# Nanobody swaps against a glyoxalase superfamily protein

The target is a glyoxalase superfamily protein from Actinomycetes.

Target sequence: MSAEDRPHAEEVVPILRVRDAGVAVRWYARLGFVQQWEHRFEPGFPVFTEVARGRVRLYLSEHEGDARPDTLVYLRVADVDAVAAEFGVHPEQAPWGPELELRDPDGNRLRVGPVGA

Starting nanobody, numbered sequentially along the chain: EVQLLESGGGEVQPGGSLRLSCAASGFTLSDDYMSWYRQAPGKQREWVSVIFPSGRTYYAESVKGRFTISRDNAKNTLYLQMSSLRAEDTAVYYCARLSRYPYGFEVDSWGQGTLVTVKP

This is the structural model for those sequences.
């Protein structure tokens, strides 16, 4: 079985505007995201970076114009209560399960809810 | 065809000023990331400054506060205003156009350069 013969899965990767990639990476680490790589083209250029939690990827960009501030992303996780405990918040109970909303240091909003149908 | 033509280089005393120009043709300069690089004798080419399509500017630490990148969209021309020049600023200065990729940048076009000499 050749590893080459399977097409890559199509995916959507949100790009979030951040002022400081280092600060943002540390904040997203609290959500279980791990920085995969970062790129700074020349010394003094803004940073572009990827963080990942399992197969979920986000790009965090210091580049003005890549994304608007205050972007909303919905994140489905296996354990909403673990996220709630980490951030010291109480989830609201929606018909589909517990749900909460976080703001990252730059005002991007992450709405967090359960995996499922 | 993309062309970049620098001018304005010359000899100057320490503490003096020069303005470099880069006339662009084959594209609209304000739509792209435009940059200045320089190469001193015996050294690798180094980045100096960039202006983004939005007008946002960034500078190498060695030139902050002394150099200003700007553009004139009506003339399709990029500028570098250099002030408080020092001997270490002696170099051939290059205009460059950058391509933006999702993860970074690449220089896609270079000018031929203009020599700046800061006399001792």
């Amino acid at each position: 079985m050749s590893a080459e013969d399977r097409p890559h899965a199509e995916e959507v990767v949100p790009i979030l505007r951040v002022r400081d990639a280092g600060v943002a990476v540390r904040w997203y680490a609290r959500l279980g995201f791990v920085q995969q790589w970062e790129h700074r083209f020349e010394p003094g250029f803004p940073v572009f970076t990827e963080v990942a939690r399992g197969r979920v990827r986000l790009y965090l960009s210091e580049h003005e114009g890549d994304a608007r501030p205050d972007t909303l992303v919905y994140l489905r996780v296996a354990d909403v209560d673990a996220v709630a405990a980490e951030f010291g918040v109480h989830p609201e109970q929606a018909p589909w399960g517990p749900e909460l909303e976080l703001r990252d240091p730059d005002g991007n909003r992450l709405r967090v809810g359960p995996v499922g149908a | 065809e993309v062309q970049l033509l620098e001018s304005g280089g010359g000899e100057v005393q320490p503490g003096g000023s020069l303005r470099l120009s880069c006339a662009a043709s084959g594209f609209t300069l304000s739509d792209d990331y435009m940059s200045w690089y320089r190469q001193a004798p015996g050294k690798q080419r180094e980045w100096v400054s960039v202006i983004f399509p939005s007008g946002r500017t960034y500078y190498a630490e060695s030139v902050k506060g002394r150099f200003t990148i700007s553009r004139d969209n009506a003339k399709n021309t990029l500028y570098l205003q250099m002030s408080s020049l020092r001997a270490e600023d002696t170099a051939v200065y290059y205009c460059a156009r950058l391509s933006r990729y999702p993860y970074g940048f690449e220089v896609d076009s270079w000018g031929q350069g203009t020599l700046v000499t800061v006399k001792p």

Every structure and every verdict on binding here comes from computation, not from measurement.

## 1. Y58->N + E106->K

Q: The starting binder cannot be placed reliably on the target, so its Y58 (CDR2) and E106 (CDR3) have no known contacts. Is Y58->N + E106->K tolerated without loss of predicted affinity?

A: Yes, and predicted affinity even improves, making this mutant the incumbent, the best design so far. N58 rests on target G44 and hydrogen-bonds to its backbone, while K106 only grazes target F41. Either the hydrogen bond or the charge reversal could be helping.

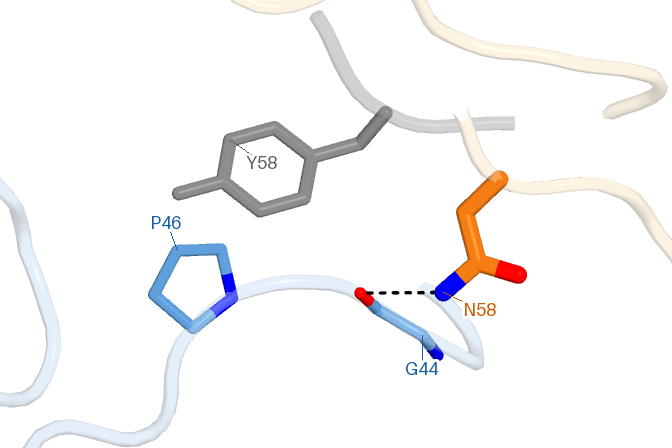
Y58->N near target G44 and P46, with the old side chain gray, the new one orange and target residues blue. Each close-up shows one of several predicted models, with close polar atoms joined by dashes; a bond that most other predictions lack is treated as absent in the text.

## 2. L98->W + F105->H

Q: In CDR3, L98 and F105 both lie against target F41 and F45, and F105 also reaches P46 and H63. Is L98->W + F105->H expected to strengthen, weaken or preserve binding?

A: Weaken it, by this estimate, so the incumbent stays. The mutant has no dependable placement. Tryptophan may crowd this hydrophobic patch, or histidine may be too polar for it.

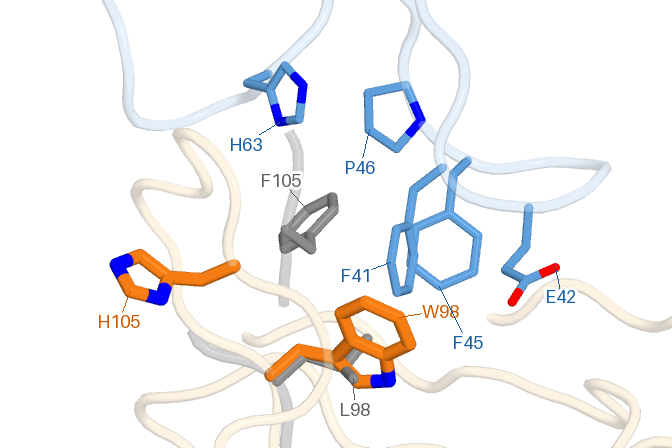
L98->W + F105->H laid onto the earlier design's pose, with target F41, E42, F45, P46 and H63.

## 3. N58->R + Y103->I

Q: Binder N58 hydrogen-bonds to target G44, and Y103 in CDR3 meets target W37, F48 and Y59. Where does N58->R + Y103->I land relative to the incumbent?

A: About on par in the prediction, and neither swap is kept. R58 retains the backbone bond, while I103 touches target W37, H39 and F48. These strand residues apparently do not require an aromatic partner at 103.

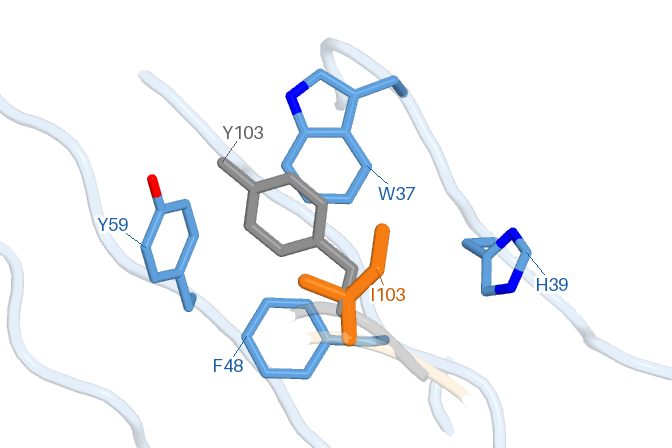
Y103->I with target W37, H39, F48 and Y59.

## 4. Y103->P

Q: Binder Y103 still sits against target W37, F48 and Y59. Is predicted binding enhanced by Y103->P?

A: Yes, enhanced in the model, and this becomes the incumbent. P103 touches target W37, H39 and F48, as isoleucine does, so contacts alone do not explain the gain. Proline may hold CDR3 in a shape that suits this surface.

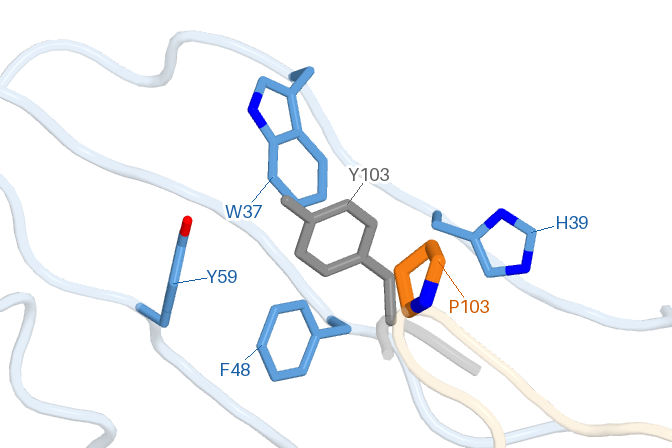
Y103->P with target W37, H39, F48 and Y59.

## 5. P103->H

Q: Binder P103 now nestles against target W37, H39 and F48. Is computed binding better after P103->H, or not?

A: It is computed to be far worse, and proline stays. No trustworthy pose emerges. Histidine frees the backbone and brings a polar ring to a largely hydrophobic spot, and either change could unsettle the loop.

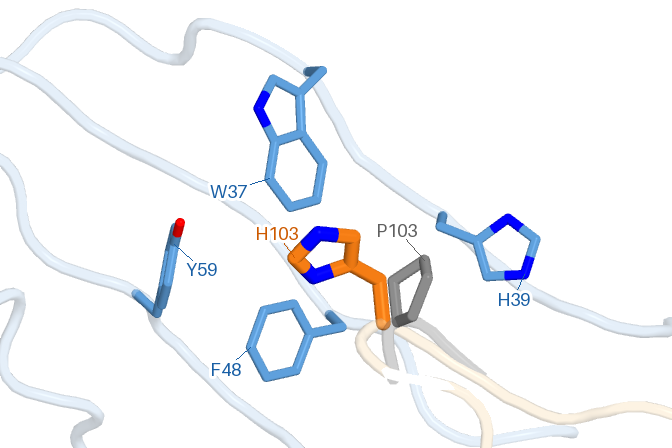
P103->H with target W37, H39, F48 and Y59.

## 6. P53->N + P102->F

Q: P53 in CDR2 only brushes target E64, and P102 in CDR3 has no lasting contact. Would one expect P53->N + P102->F to bind less well than the incumbent?

A: No, one would expect better binding, and both swaps carry forward. N53 remains peripheral, but F102 lies against target W37, F48 and Y59, and binder R56 gains a salt bridge to target E64. Covering the aromatic cluster with a phenyl ring plausibly helps, although the pair does not isolate that effect.

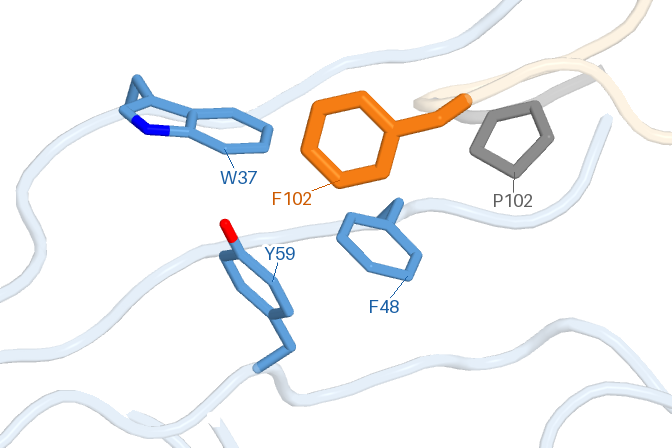
P102->F with target W37, F48 and Y59.

## 7. S54->K + F102->I

Q: S54 in CDR2 hydrogen-bonds to target E64, and binder F102 covers target W37, F48 and Y59. Is S54->K + F102->I tolerated without loss of modelled affinity?

A: No, modelled affinity drops, and the incumbent holds. K54 touches target E64 without the hydrogen bond, and I102 reaches only target F48. Either loss could matter. Placing lysine beside glutamate does not guarantee a salt bridge.

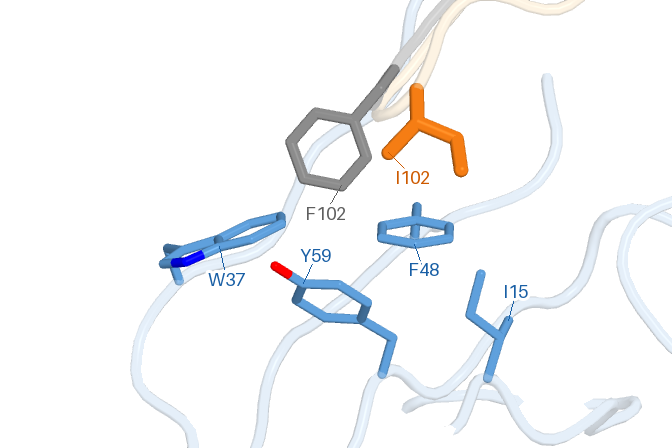
F102->I with target I15, W37, F48 and Y59.

## 8. F52->K + R100->M

Q: F52 in CDR2 contacts target F45, P46 and E64. R100 in CDR3 hydrogen-bonds to target H63 and forms a salt bridge with D66. What is the best estimate of how F52->K + R100->M affects binding?

A: It greatly weakens binding, by this prediction, and is dropped. K52 hardly reaches target E64, while M100 touches target H63 and D66 with neither polar link. Losing arginine's charge and hydrogen bond is a likely cause, though the lysine may contribute.

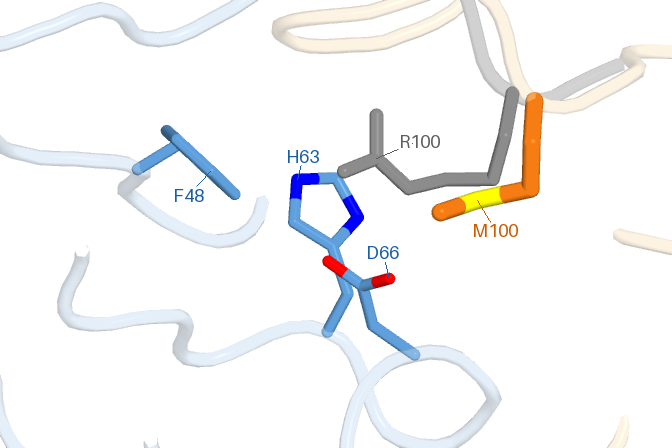
R100->M with target F48, H63 and D66.

## 9. F105->W

Q: In the incumbent, F105 leans on target F41, F45 and H63. Where does F105->W land by comparison?

A: Roughly level in the prediction, so phenylalanine stays. W105 keeps those partners and adds target P46. Binder Y33 gains contact with target F45 and a hydrogen bond to H63, and binder N58 bonds to the backbone of target P43. Meanwhile, binder Y37 and S54 lose hydrogen bonds to target E42 and E64 respectively, and binder F52 leaves target P46. The gains and losses may cancel.

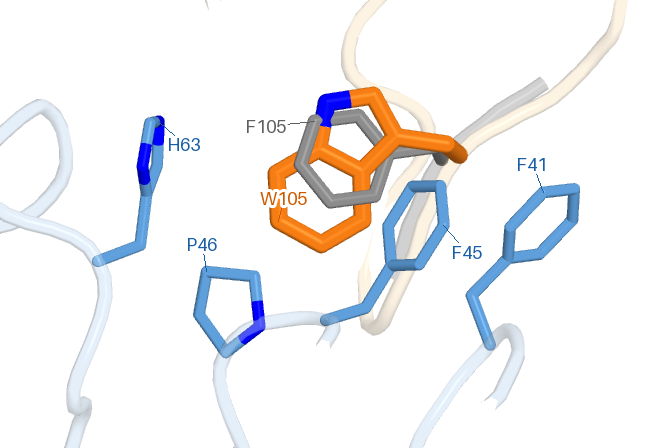
F105->W with target F41, F45, P46 and H63.

## 10. F102->W + G104->L

Q: In CDR3, F102 spans target W37, F48 and Y59, while G104 skims target H39 and H63. Does F102->W + G104->L enhance predicted binding?

A: No, predicted binding is diminished, and the incumbent stands. W102 meets only target F48, and L104 finds no stable partner. Binder R100 loses its hold on target H63 and binder P103 leaves target H39, although binder Y33 gains a hydrogen bond to H63. Extra bulk at either position may push CDR3 out of place.

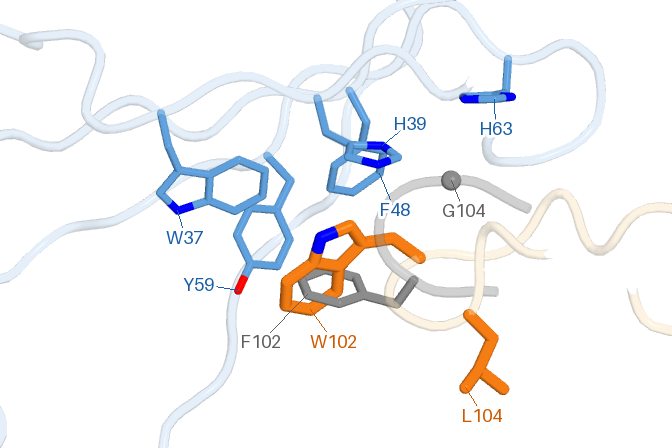
F102->W + G104->L with target W37, H39, F48, Y59 and H63.

## 11. F52->D + N58->T

Q: Binder F52 touches target F45, P46 and E64, and binder N58 bonds to the backbone of target G44. Is modelled binding better after F52->D + N58->T, or not?

A: Better, yes, in the model, and this is the new incumbent. D52 makes no consistent target contact, and T58 rests on target G44 without the hydrogen bond. The contacts do not explain the improvement.

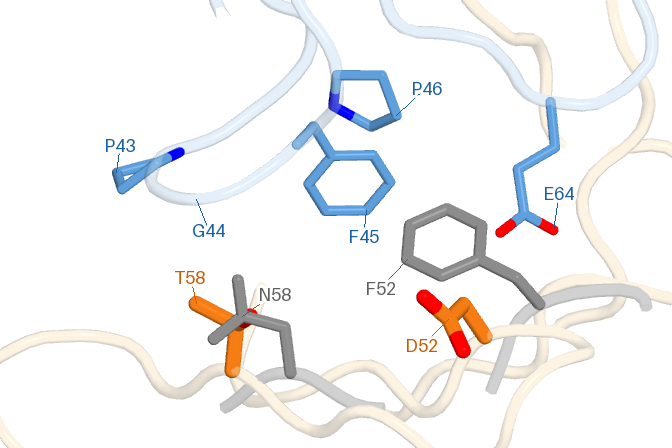
F52->D + N58->T with target P43, G44, F45, P46 and E64.

## 12. R100->N + P103->S

Q: Binder R100 engages target H63 and D66, and binder P103 fits against target W37, H39 and F48. Would one anticipate weaker binding from R100->N + P103->S?

A: Yes, far weaker binding is predicted, and neither swap is kept. The mutant cannot be positioned with confidence. Asparagine lacks arginine's reach and charge, and serine lacks proline's rigid, nonpolar ring, so either or both may be responsible.

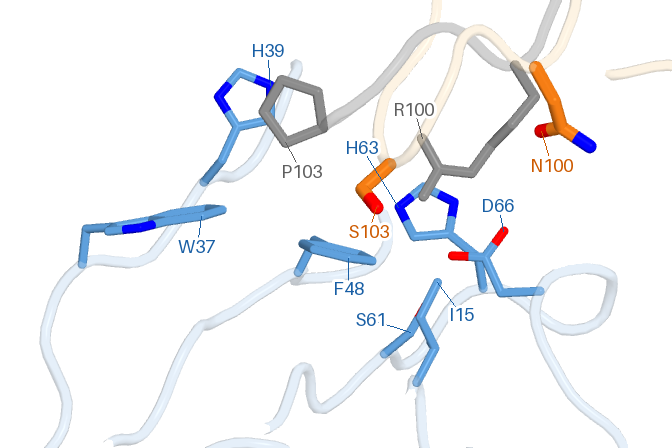
R100->N + P103->S laid onto the earlier design's pose, with target I15, W37, H39, F48, S61, H63 and D66.

## 13. N53->P + T58->N

Q: Binder N53 just brushes target E64, and binder T58 rests on target G44. Is N53->P + T58->N tolerated without loss of predicted affinity?

A: Yes, with predicted affinity about unchanged, so the incumbent remains. P53 has no persistent contact, and N58 touches target G44. This tolerance at 53 suggests that F102 is the more useful half of mutant 6.

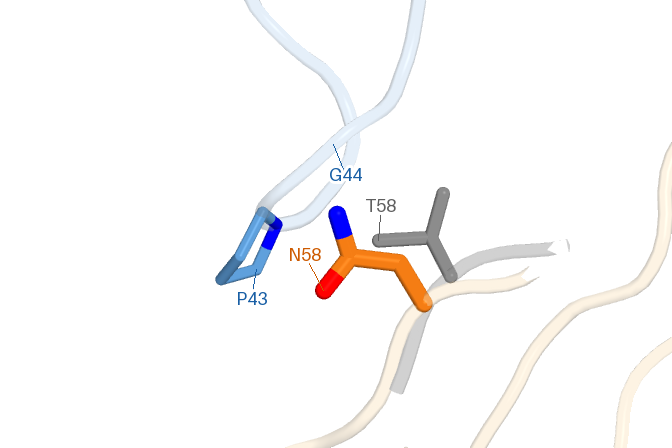
T58->N with target P43 and G44.

## 14. T58->N

Q: Binder T58 again starts against target G44. Is T58->N alone expected to strengthen, weaken or preserve binding?

A: Preserve it, by this estimate, and threonine stays. N58 touches target G44 without its earlier hydrogen bond. Since the two side chains perform alike, the gain in mutant 11 probably comes from F52->D, perhaps through loop shape or overall charge.

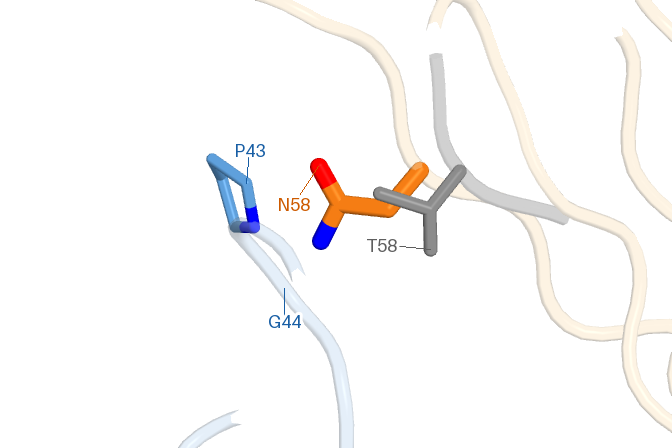
T58->N beside target P43 and G44.

## 15. V50->Y + F105->V

Q: V50 in CDR2 touches target F45, and binder F105 covers target F41, F45, P46 and H63. Where does V50->Y + F105->V land relative to the incumbent?

A: About on par, as computed, and it is not adopted. V105 keeps only target F41 and F45, while Y50 reaches F45 and P46. Binder Y33 gains a hydrogen bond to the backbone of target E64, binder Y37 and W47 pick up target E42 and G44 respectively, and binder L98 leaves target F41. The added contacts may offset the smaller side chain at 105.

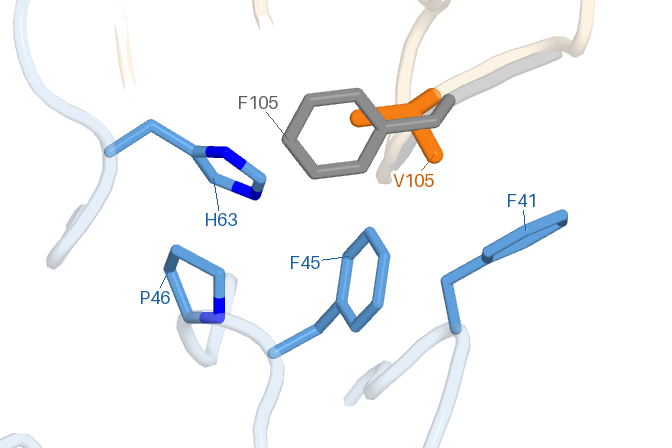
F105->V with target F41, F45, P46 and H63.

## 16. T58->Q

Q: Binder T58 has target G44 as its partner. Is predicted binding enhanced by T58->Q?

A: No, it is essentially unaltered in the prediction, and the incumbent stays. Q58 also lies on target G44. Glycine offers no side chain to match, which may be why several polar residues serve about equally.

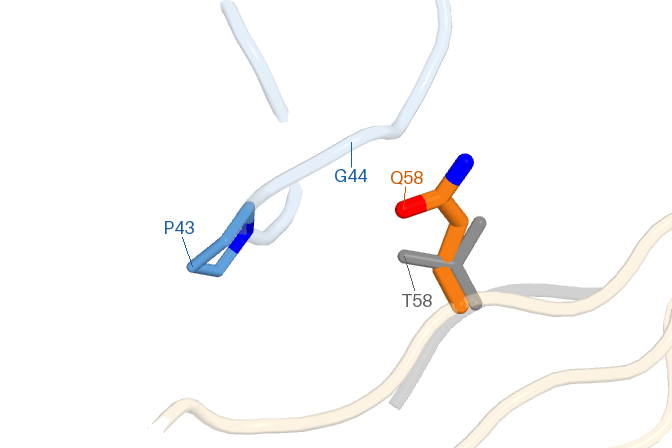
T58->Q with target P43 and G44.

## What this target wants from a binder

The best design overall is mutant 11, which differs from the start by F52->D + P53->N + Y58->T + P102->F + Y103->P + E106->K. It ranks far above the start in predicted binding, and its modelled interface is moderately confident.

Final sequence: EVQLLESGGGEVQPGGSLRLSCAASGFTLSDDYMSWYRQAPGKQREWVSVIDNSGRTTYAESVKGRFTISRDNAKNTLYLQMSSLRAEDTAVYYCARLSRYFPGFKVDSWGQGTLVTVKP

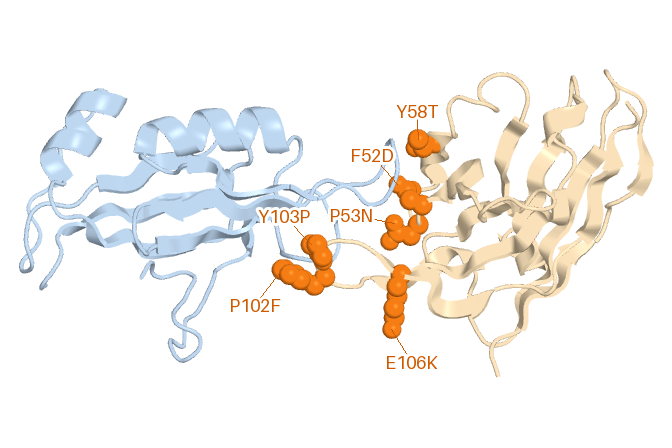
The whole final complex, with the target pale blue, the binder pale orange and side chains that differ from the start as orange spheres.

The predictions favor an interface carried mainly by CDR3. Phenylalanine at 102 and proline at 103 together cover the target's strand residues W37, H39, F48 and Y59. Arginine at 100 supplies a long, charged partner for target H63 and D66.

The target loop bearing F41, F45 and P46 favors hydrophobic partners: binder L98 and F105, supported by Y33, W47 and V50. Position 105 also accepts tryptophan, or valine when paired with Y50. In CDR2, S54 hydrogen-bonds to target E64 and R56 to the backbone of target G44. Position 58 accepts several polar side chains, and aspartate appears favored at 52 despite making no steady contact.

The predictions most clearly disfavor histidine at 103. On the less direct evidence of paired swaps, they also argue against replacing R100 or S54, exchanging F102 for isoleucine or tryptophan, adding bulk at 98 or 104, and placing lysine at 52, serine at 103 or histidine at 105.